# Reshaping a nanobody against a ribosome hibernation-promoting factor

The target is a ribosome hibernation-promoting factor of the HPF/YfiA family from Betaproteobacteria, and the binder is a 126-residue nanobody. All structures and binding changes described here are computed predictions, not laboratory measurements.

Target sequence: MMQLDIQTNGFSITEGIRHYTTQRMQFALDRNDGQIIHARVSLADINGPRGGIDKRCQINLALVGQNNIVIEDTEADLYVAIDRASGRCERTLVRRLERLRQHSHDSATIKLADEE

Starting nanobody: EVQLVESGGGLVQAGDSLRLSCTASGRSISHLHVAWFRQAPGKEREFVSVIRAPRGTTDYADSVRGRFSISADSAKNTVYLQMNSLKPEDTAVYYCAVLRRYVDDLDEIREEVKHWGQGTQVTVSS

Modelled complex:
């Protein structure tokens, strides 16, 4: 279970938003949660009551032995912002972990990779 | 971990209707974007339809628009594909898929599949 902190700026979080955010973060990151020290999700309504493309989701992952991953997405719909940010976060994390596996394999004294 | 099981495939005649089911386990479909793909013999998997969380917005490939309808039942954790006015060209293995993230560009959807089901055969005879 990764440690997940959800913060809002400019509005009160609802149970619906909290639950959706939690589920999307777990869906995106649970396979790799051993690599994550904590995750912070910051949700903001940038333009306030006028609407527009103004809902921001920023995700900061603190990783074991690596620099943080920071992803930001801004959309007209907060749920879309959460969803897209969490998915990009997963892709970024997976690509970073794959590069680390390649470097360790290329250093070549360790046969850690599974045959399949 | 999400697992997907398709059902409802079979042999039908042109003009008939058929409803496919995709039952998910491990996570609620109310937080997932679920798509149907199909693969005819000798062809690549192609996008058919998608339903997106949380509001249930839908989209369709042009070849099935107006004939196919995608829907969800959260209580049964199941996504349905209602296929009407079936044609021999609809013959394929149909796959349920869960997407990694929200995708509005249909050309990108296959690249964003995180989990595939096992598939169910649909055969439409003349």
């Amino acid at each position: 279970m990764m440690q997940l902190d959800i913060q809002t700026n400019g509005f009160s979080i609802t149970e619906g938003i909290r639950h959706y955010t939690t589920q999307r973060m777990q869906f995106a990151l649970d396979r790799n949660d051993g690599q994550i020290i904590h995750a912070r999700v910051s949700l903001a309504d940038i333009n306030g009551p006028r609407g527009g493309i103004d809902k921001r989701c920023q995700i900061n992952l603190a990783l074991v032995g690596q620099n943080n991953i920071v992803i930001e997405d801004t959309e007209a719909d907060l749920y879309v912002a959460i969803d897209r940010a969490s998915g990009r976060c997963e892709r970024t994390l997976v690509r970073r972990l794959e590069r680390l596996r390649q470097h360790s394999h290329d250093s070549a004294t360790i046969k850690l990779a599974d045959e399949e | 971990e999400v697992q997907l099981v398709e059902s409802g495939g079979g042999l039908v005649q042109a003009g008939d209707s058929l409803r496919l089911s995709c039952t998910a386990s491990g996570r609620s479909i109310s937080h997932l974007h679920v798509a149907w793909f199909r693969q005819a013999p000798g062809k690549e998997r192609e996008f058919v339809s998608v339903i997106r969380a949380p509001r249930g917005t839908t989209d369709y490939a042009d070849s099935v628009r107006g004939r196919f309808s995608i829907s969800a039942d959260s209580a049964k954790n199941t996504v349905y594909l209602q296929m009407n006015s079936l044609k021999p060209e609809d013959t394929a293995v149909y796959y349920c898929a869960v997407l990694r993230r929200y995708v509005d560009d249909l050309d990108e959807i296959r690249e964003e599949v995180k989990h595939w089901g096992q598939g169910t055969q649909v055969t439409v005879s003349s």

Residues are numbered sequentially along each chain, not by an antibody scheme. The nanobody starts out lying across a mostly helical face of the target. Its Val2, Arg27, Leu32, Val98 and Lys114 gather around target Phe27. His31 in CDR1 rests against target His19, Tyr20 and Gln23, while Tyr102 in CDR3 lies over target Val80, Asp83 and Arg84.

Salt bridges run in both directions. The binder's Arg27 pairs with target Asp30, Arg55 with target Asp77, and both Arg100 and Lys114 with target Glu90. Its acidic Asp104 and Glu112 meet target Arg84 and Arg91, respectively.

## Design 1: L32F

With L32F in CDR1, predicted binding weakens. The new ring sits against target Phe27, as the leucine did, but neighbouring His31 loses its backbone hydrogen bond to target Arg24. The extra bulk may nudge the loop out of position. The starting sequence remains the working design.

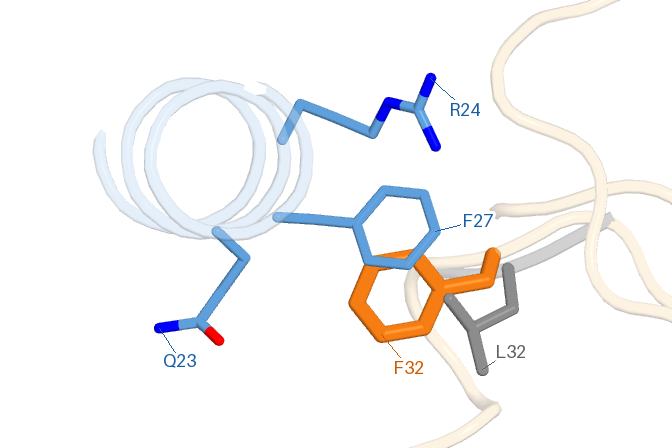
L32F beside target Gln23, Arg24 and Phe27, with the old side chain gray, the new one orange and target residues blue. Only one of the repeated predictions is pictured each time, with dashes for its possible hydrogen bonds; only those that persist from model to model count as bonds in the text.

## Design 2: K114Y and H115Y

K114Y and H115Y in CDR3 appear to impair modelled binding severely. Lys114 had leaned on target Phe27, hydrogen-bonded to its backbone and paired with target Glu90, whereas His115 only grazed Phe27. The variant cannot be placed reliably, so its contacts are unknown, though the missing positive charge is a plausible cause. Neither swap is kept.

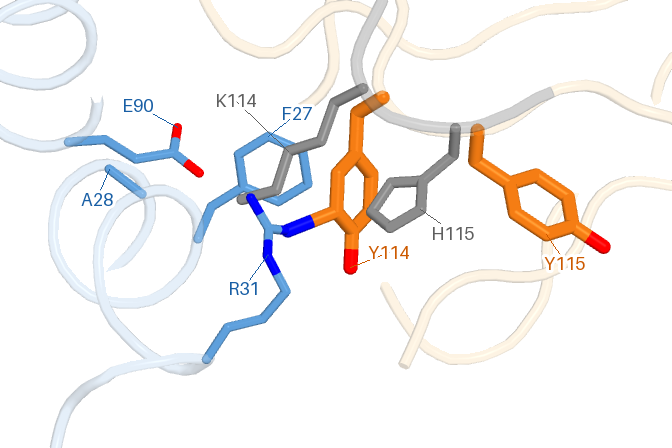
K114Y and H115Y with target Phe27, Ala28, Arg31 and Glu90.

## Design 3: L32E, Y102W and H115R

L32E, Y102W and H115R are expected to make a far looser binder, one with no dependable pose. Glu32 would put a charge against target Phe27, and Trp102 needs more room than the tyrosine that fitted over target Val80, Asp83 and Arg84. Arg115 replaces a marginal contact. The effects cannot be separated, and all three are dropped.

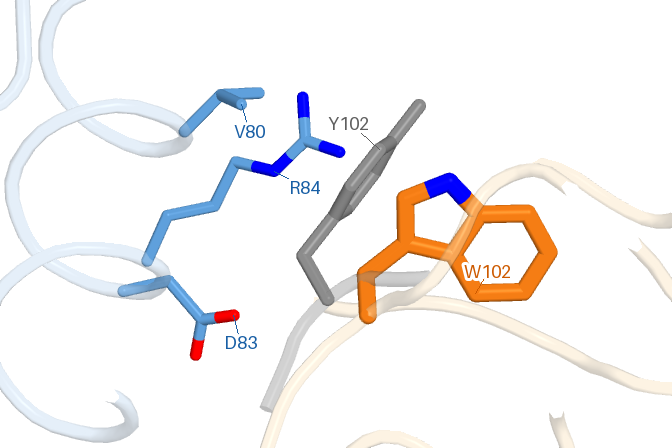
Y102W laid onto the earlier pose, beside target Val80, Asp83 and Arg84.

## Design 4: R55L and Y102R

With R55L in CDR2 and Y102R in CDR3, computed binding falls. Leucine cannot keep the salt bridge to target Asp77, and arginine trades an aromatic ring for a positive charge near target Arg84. Either could hurt, but the new arrangement is uncertain. The working design stands.

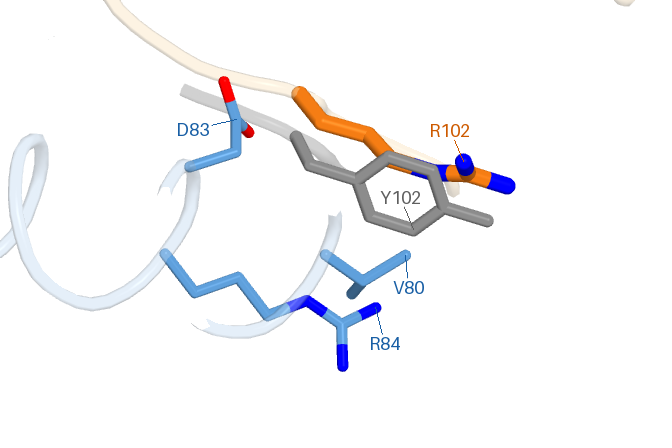
Y102R with target Val80, Asp83 and Arg84.

## Design 5: R27G and D104P

R27G in CDR1 and D104P in CDR3 appear to damage predicted binding badly. They remove the side chains that paired with target Asp30 and Arg84, along with the arginine's packing against target Gln26 and Phe27. Glycine and proline may also reshape their loops. No convincing complex emerges, and both are discarded.

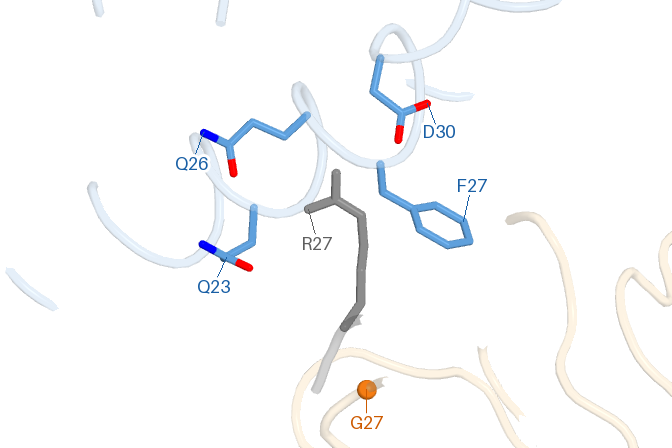
R27G with target Gln23, Gln26, Phe27 and Asp30.

## Design 6: R100Q

R100Q alone likely leaves the modelled binder much looser than the working design. In CDR3, Arg100 had made a backbone hydrogen bond to target Arg24, paired with target Glu90 and lain against target Arg91 despite their like charges. Glutamine is shorter and neutral, and gives no trustworthy pose. The arginine's reach and charge seem to outweigh any repulsion, so it stays.

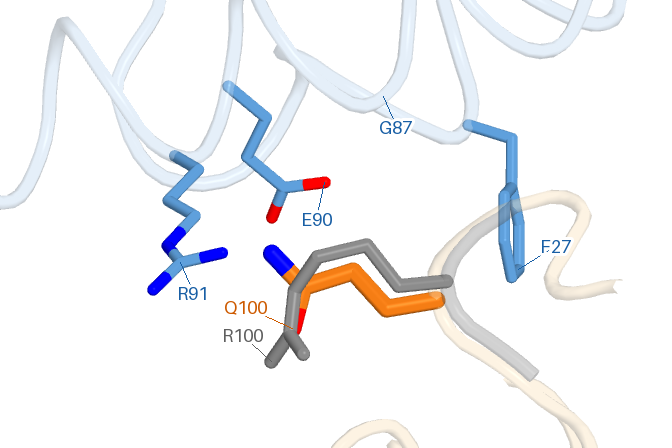
R100Q with target Phe27, Gly87, Glu90 and Arg91.

## Design 7: R55F and K114S

With R55F and K114S, predicted binding drops sharply. Both remove a positive partner for a target acid, Asp77 and Glu90 respectively, and serine is probably too short to match the lysine's contacts with target Phe27. With the placement unresolved, this remains an inference. Neither swap goes forward.

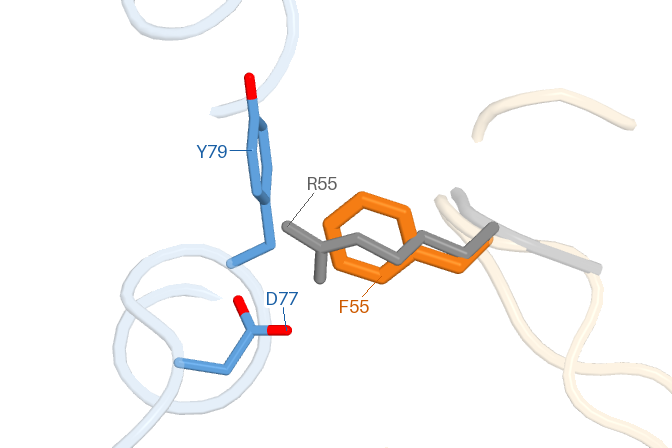
R55F laid onto the earlier pose, near target Asp77 and Tyr79.

## Design 8: H31F, I109V and R110E

H31F, I109V and R110E appear to improve computed binding. Phe31 keeps the histidine's packing against target His19, Tyr20 and Gln23, and its backbone hydrogen bond to target Arg24. CDR3 positions 109 and 110 have no lasting target contact before or after. A less polar ring may suit this patch, but the unchanged contacts do not explain the gain. All three enter the working design.

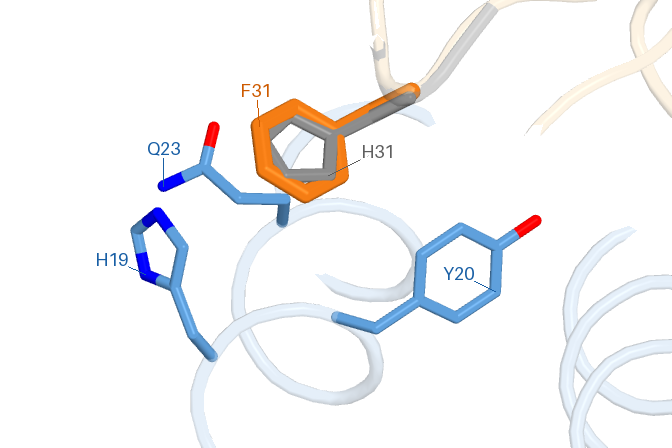
H31F with target His19, Tyr20 and Gln23.

## Design 9: V109I

The reversal V109I is predicted to make the binder neither tighter nor looser. Neither side chain steadily touches the target, and a new hydrogen bond from the binder's Arg27 to target Gln26 brings no clear benefit. Position 109 therefore probably contributed little to the preceding gain. Val109 is retained.

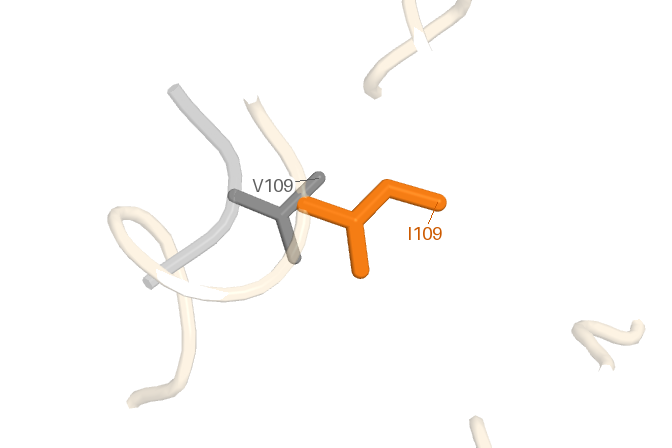
V109I, with no target residue close enough to be drawn.

## Design 10: H33R and P54F

With H33R in CDR1 and P54F in CDR2, modelled binding weakens greatly. His33 had touched and hydrogen-bonded to target Asp83, while Pro54 nestled against target Tyr20 and Tyr79. Two larger side chains may overcrowd this region, although there is no reliable structure to confirm it. Both are set aside.

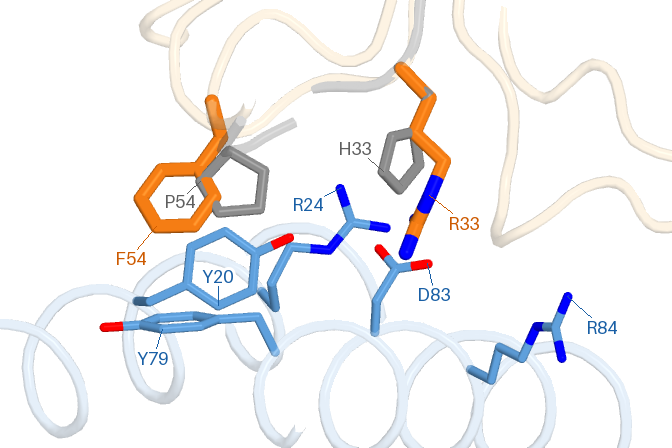
P54F and H33R laid onto the earlier pose, with target Tyr20, Arg24, Tyr79, Asp83 and Arg84.

## Design 11: Y102R and E112W

Y102R and E112W appear to cost a great deal of predicted affinity. The aromatic packing over target Val80, Asp83 and Arg84 is again given up, now together with the salt bridge from Glu112 to target Arg91. The binder finds no well-defined position, and neither swap is kept. Both designs carrying Arg102 fare poorly, but neither tests it alone.

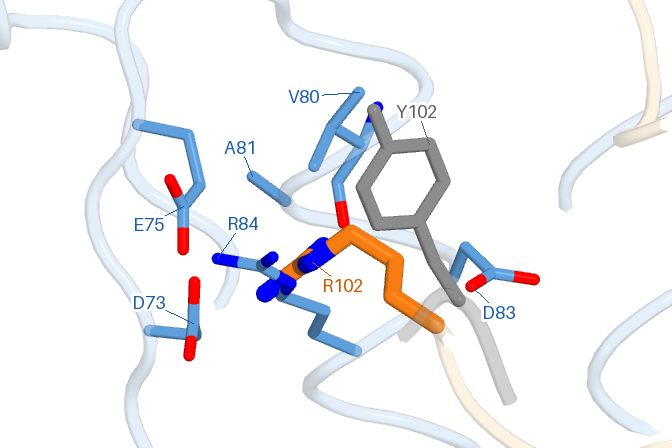
Y102R laid onto the earlier pose, among target residues including Val80, Asp83 and Arg84.

## Design 12: L99Y and K114N

L99Y and K114N in CDR3 likely loosen the computed binding. Asn114 still meets target Phe27, but lacks the lysine's hydrogen bond to that backbone and its contacts with target Glu90. Leu99 had brushed target Arg24 and Phe27, and Tyr99 brushes only the latter. The binder's His33 also stops packing against target Asp83. Lost polar contacts at 114 would fit all three replacements tried there, though each came with another swap. The working design is unchanged.

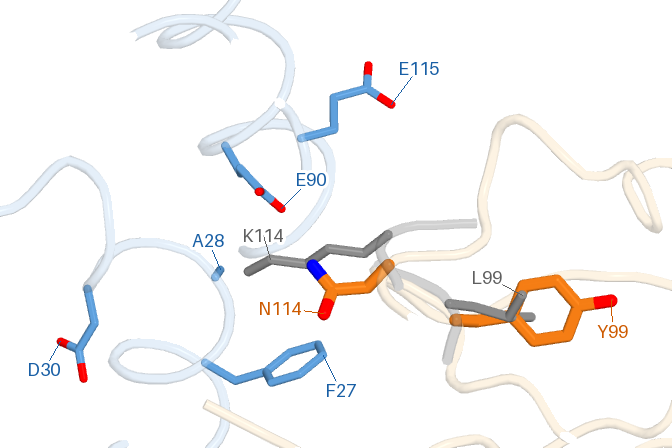
K114N and L99Y near target Phe27, Ala28, Asp30 and Glu90.

## Design 13: R101P and E112N

With R101P and E112N in CDR3, expected binding falls steeply. Replacing Arg101 removes a like charge near target Arg84, but proline constrains the backbone, and asparagine cannot form the salt bridge to target Arg91. Either cost could outweigh the relief, and no firm pose distinguishes them. Both are dropped.

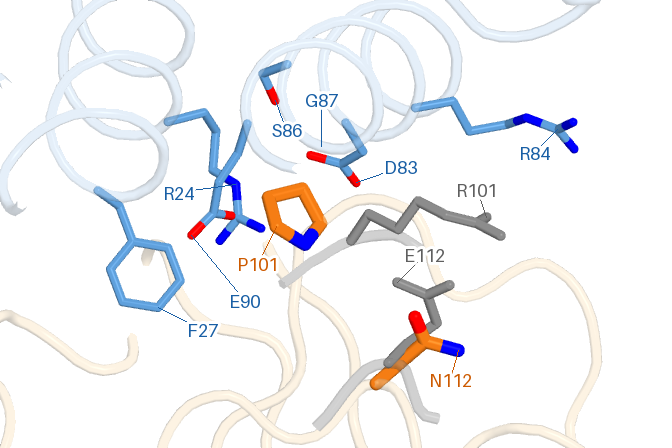
R101P and E112N with target residues including Arg24, Phe27, Arg84 and Glu90.

## Design 14: P54I

P54I appears to strengthen predicted binding. Isoleucine preserves the proline's contacts with target Tyr20 and Tyr79 and extends to target Val80 and Asp83. In this background, a branched aliphatic side chain probably fills the space more fully. Ile54 joins the working design.

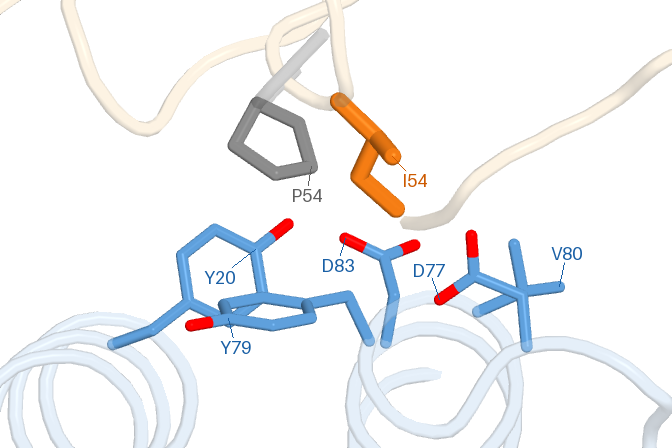
P54I with target Tyr20, Asp77, Tyr79, Val80 and Asp83.

## Design 15: R101I and E110R

R101I and the reversal E110R are expected to give a tighter binder. Arg101 had pressed against target Arg84, positive against positive, whereas Ile101 settles on target Gly87. Position 110 still makes no steady contact. Relief of repulsion is a reasonable explanation, though the swaps are not separated. The gain comes despite the loss of a salt bridge from the binder's Glu1 to target Arg31 and of Tyr102's packing against target Arg84. Both swaps are kept.

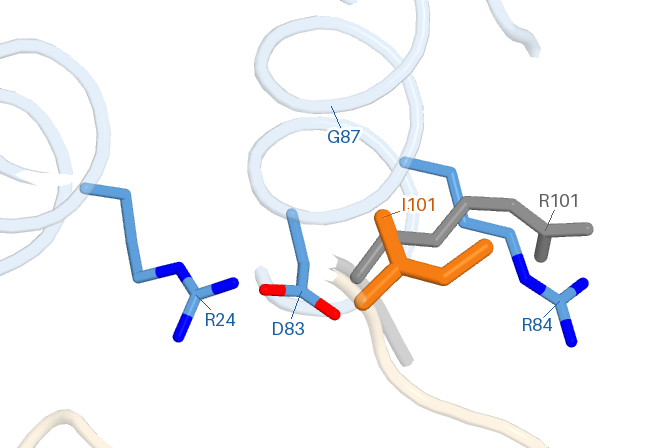
R101I with target Arg24, Asp83, Arg84 and Gly87.

## Design 16: I54P and I101G

With I54P and I101G, modelled binding improves. The restored proline holds target Tyr20 and Tyr79 but gives up Val80, and Gly101 leaves target Gly87, only skimming target Arg24 and Asp83. The binder's Tyr102 regains its packing against target Arg84 while losing its backbone hydrogen bond to target Asp83. Since isoleucine was favored over proline when tested alone, glycine may be the helpful change, perhaps by letting CDR3 relax, but it is not isolated. Both go forward.

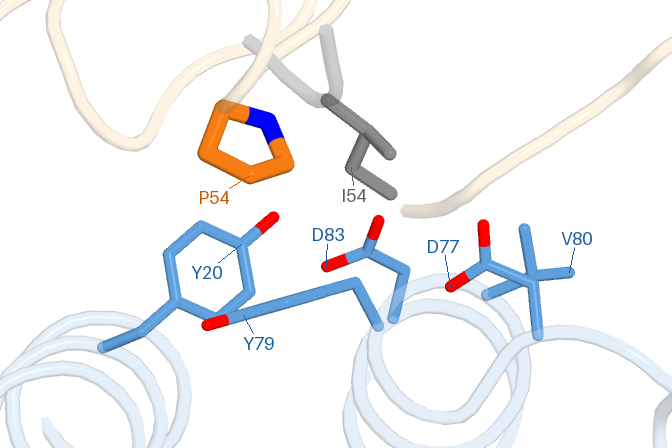
I54P with target Tyr20, Asp77, Tyr79, Val80 and Asp83.

## Design 17: F31L

F31L is predicted to make the binder far looser than the working design. Leucine retains the contacts with target Tyr20 and Gln23 and the backbone hydrogen bond to target Arg24, but no longer reaches target His19. That is a small visible change for so large a loss, and suggests that this patch needs a flat ring, which histidine and phenylalanine both supply. Phe31 stays.

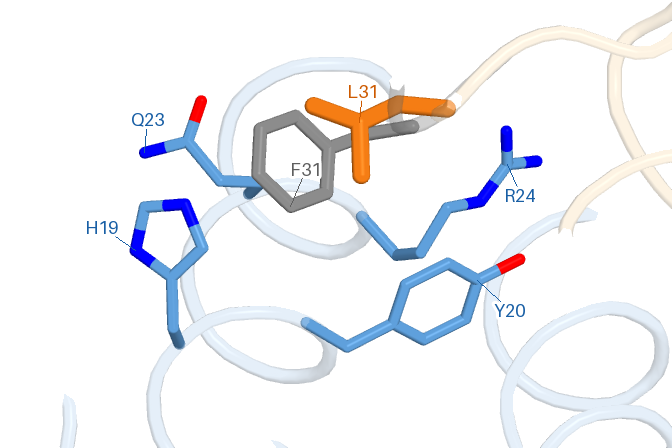
F31L with target His19, Tyr20, Gln23 and Arg24.

## What this target wants

The best overall is design 16, which differs from the start by H31F, R101G and I109V. Its interface is confidently modelled, and its predicted binding is far better than the starting nanobody's.

Final nanobody: EVQLVESGGGLVQAGDSLRLSCTASGRSISFLHVAWFRQAPGKEREFVSVIRAPRGTTDYADSVRGRFSISADSAKNTVYLQMNSLKPEDTAVYYCAVLRGYVDDLDEVREEVKHWGQGTQVTVSS

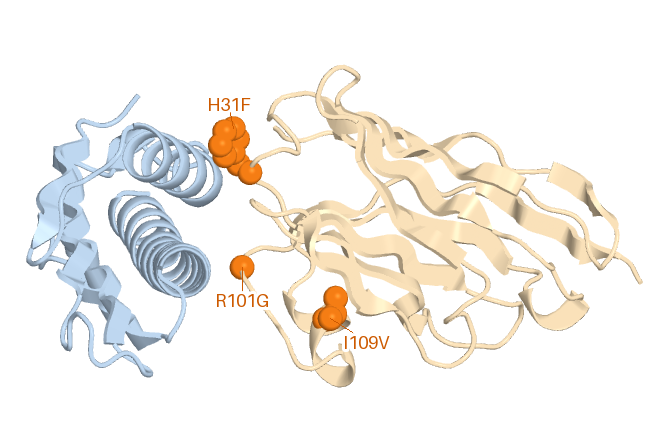
The final complex, with the target pale blue, the binder pale orange and side chains that differ from the start as orange spheres.

The predictions favor a binder with an aromatic ring at 31 against target His19 and Tyr20, leucine rather than phenylalanine at 32 beside target Phe27, and arginine at 100 facing target Glu90. Single swaps support each of these. Position 54 accepts proline or isoleucine against target Tyr20 and Tyr79.

Combined swaps argue less directly for keeping Lys114 at target Phe27 and Glu90, Tyr102 and His33 around target Asp83, and the salt bridges made by the binder's Arg27, Arg55, Asp104 and Glu112. At 101, near target Arg84, the better designs carry uncharged glycine or isoleucine. The changes to avoid, on these predictions, are stripping out paired charges, crowding the snug contacts with larger side chains and, more tentatively, putting proline into CDR3.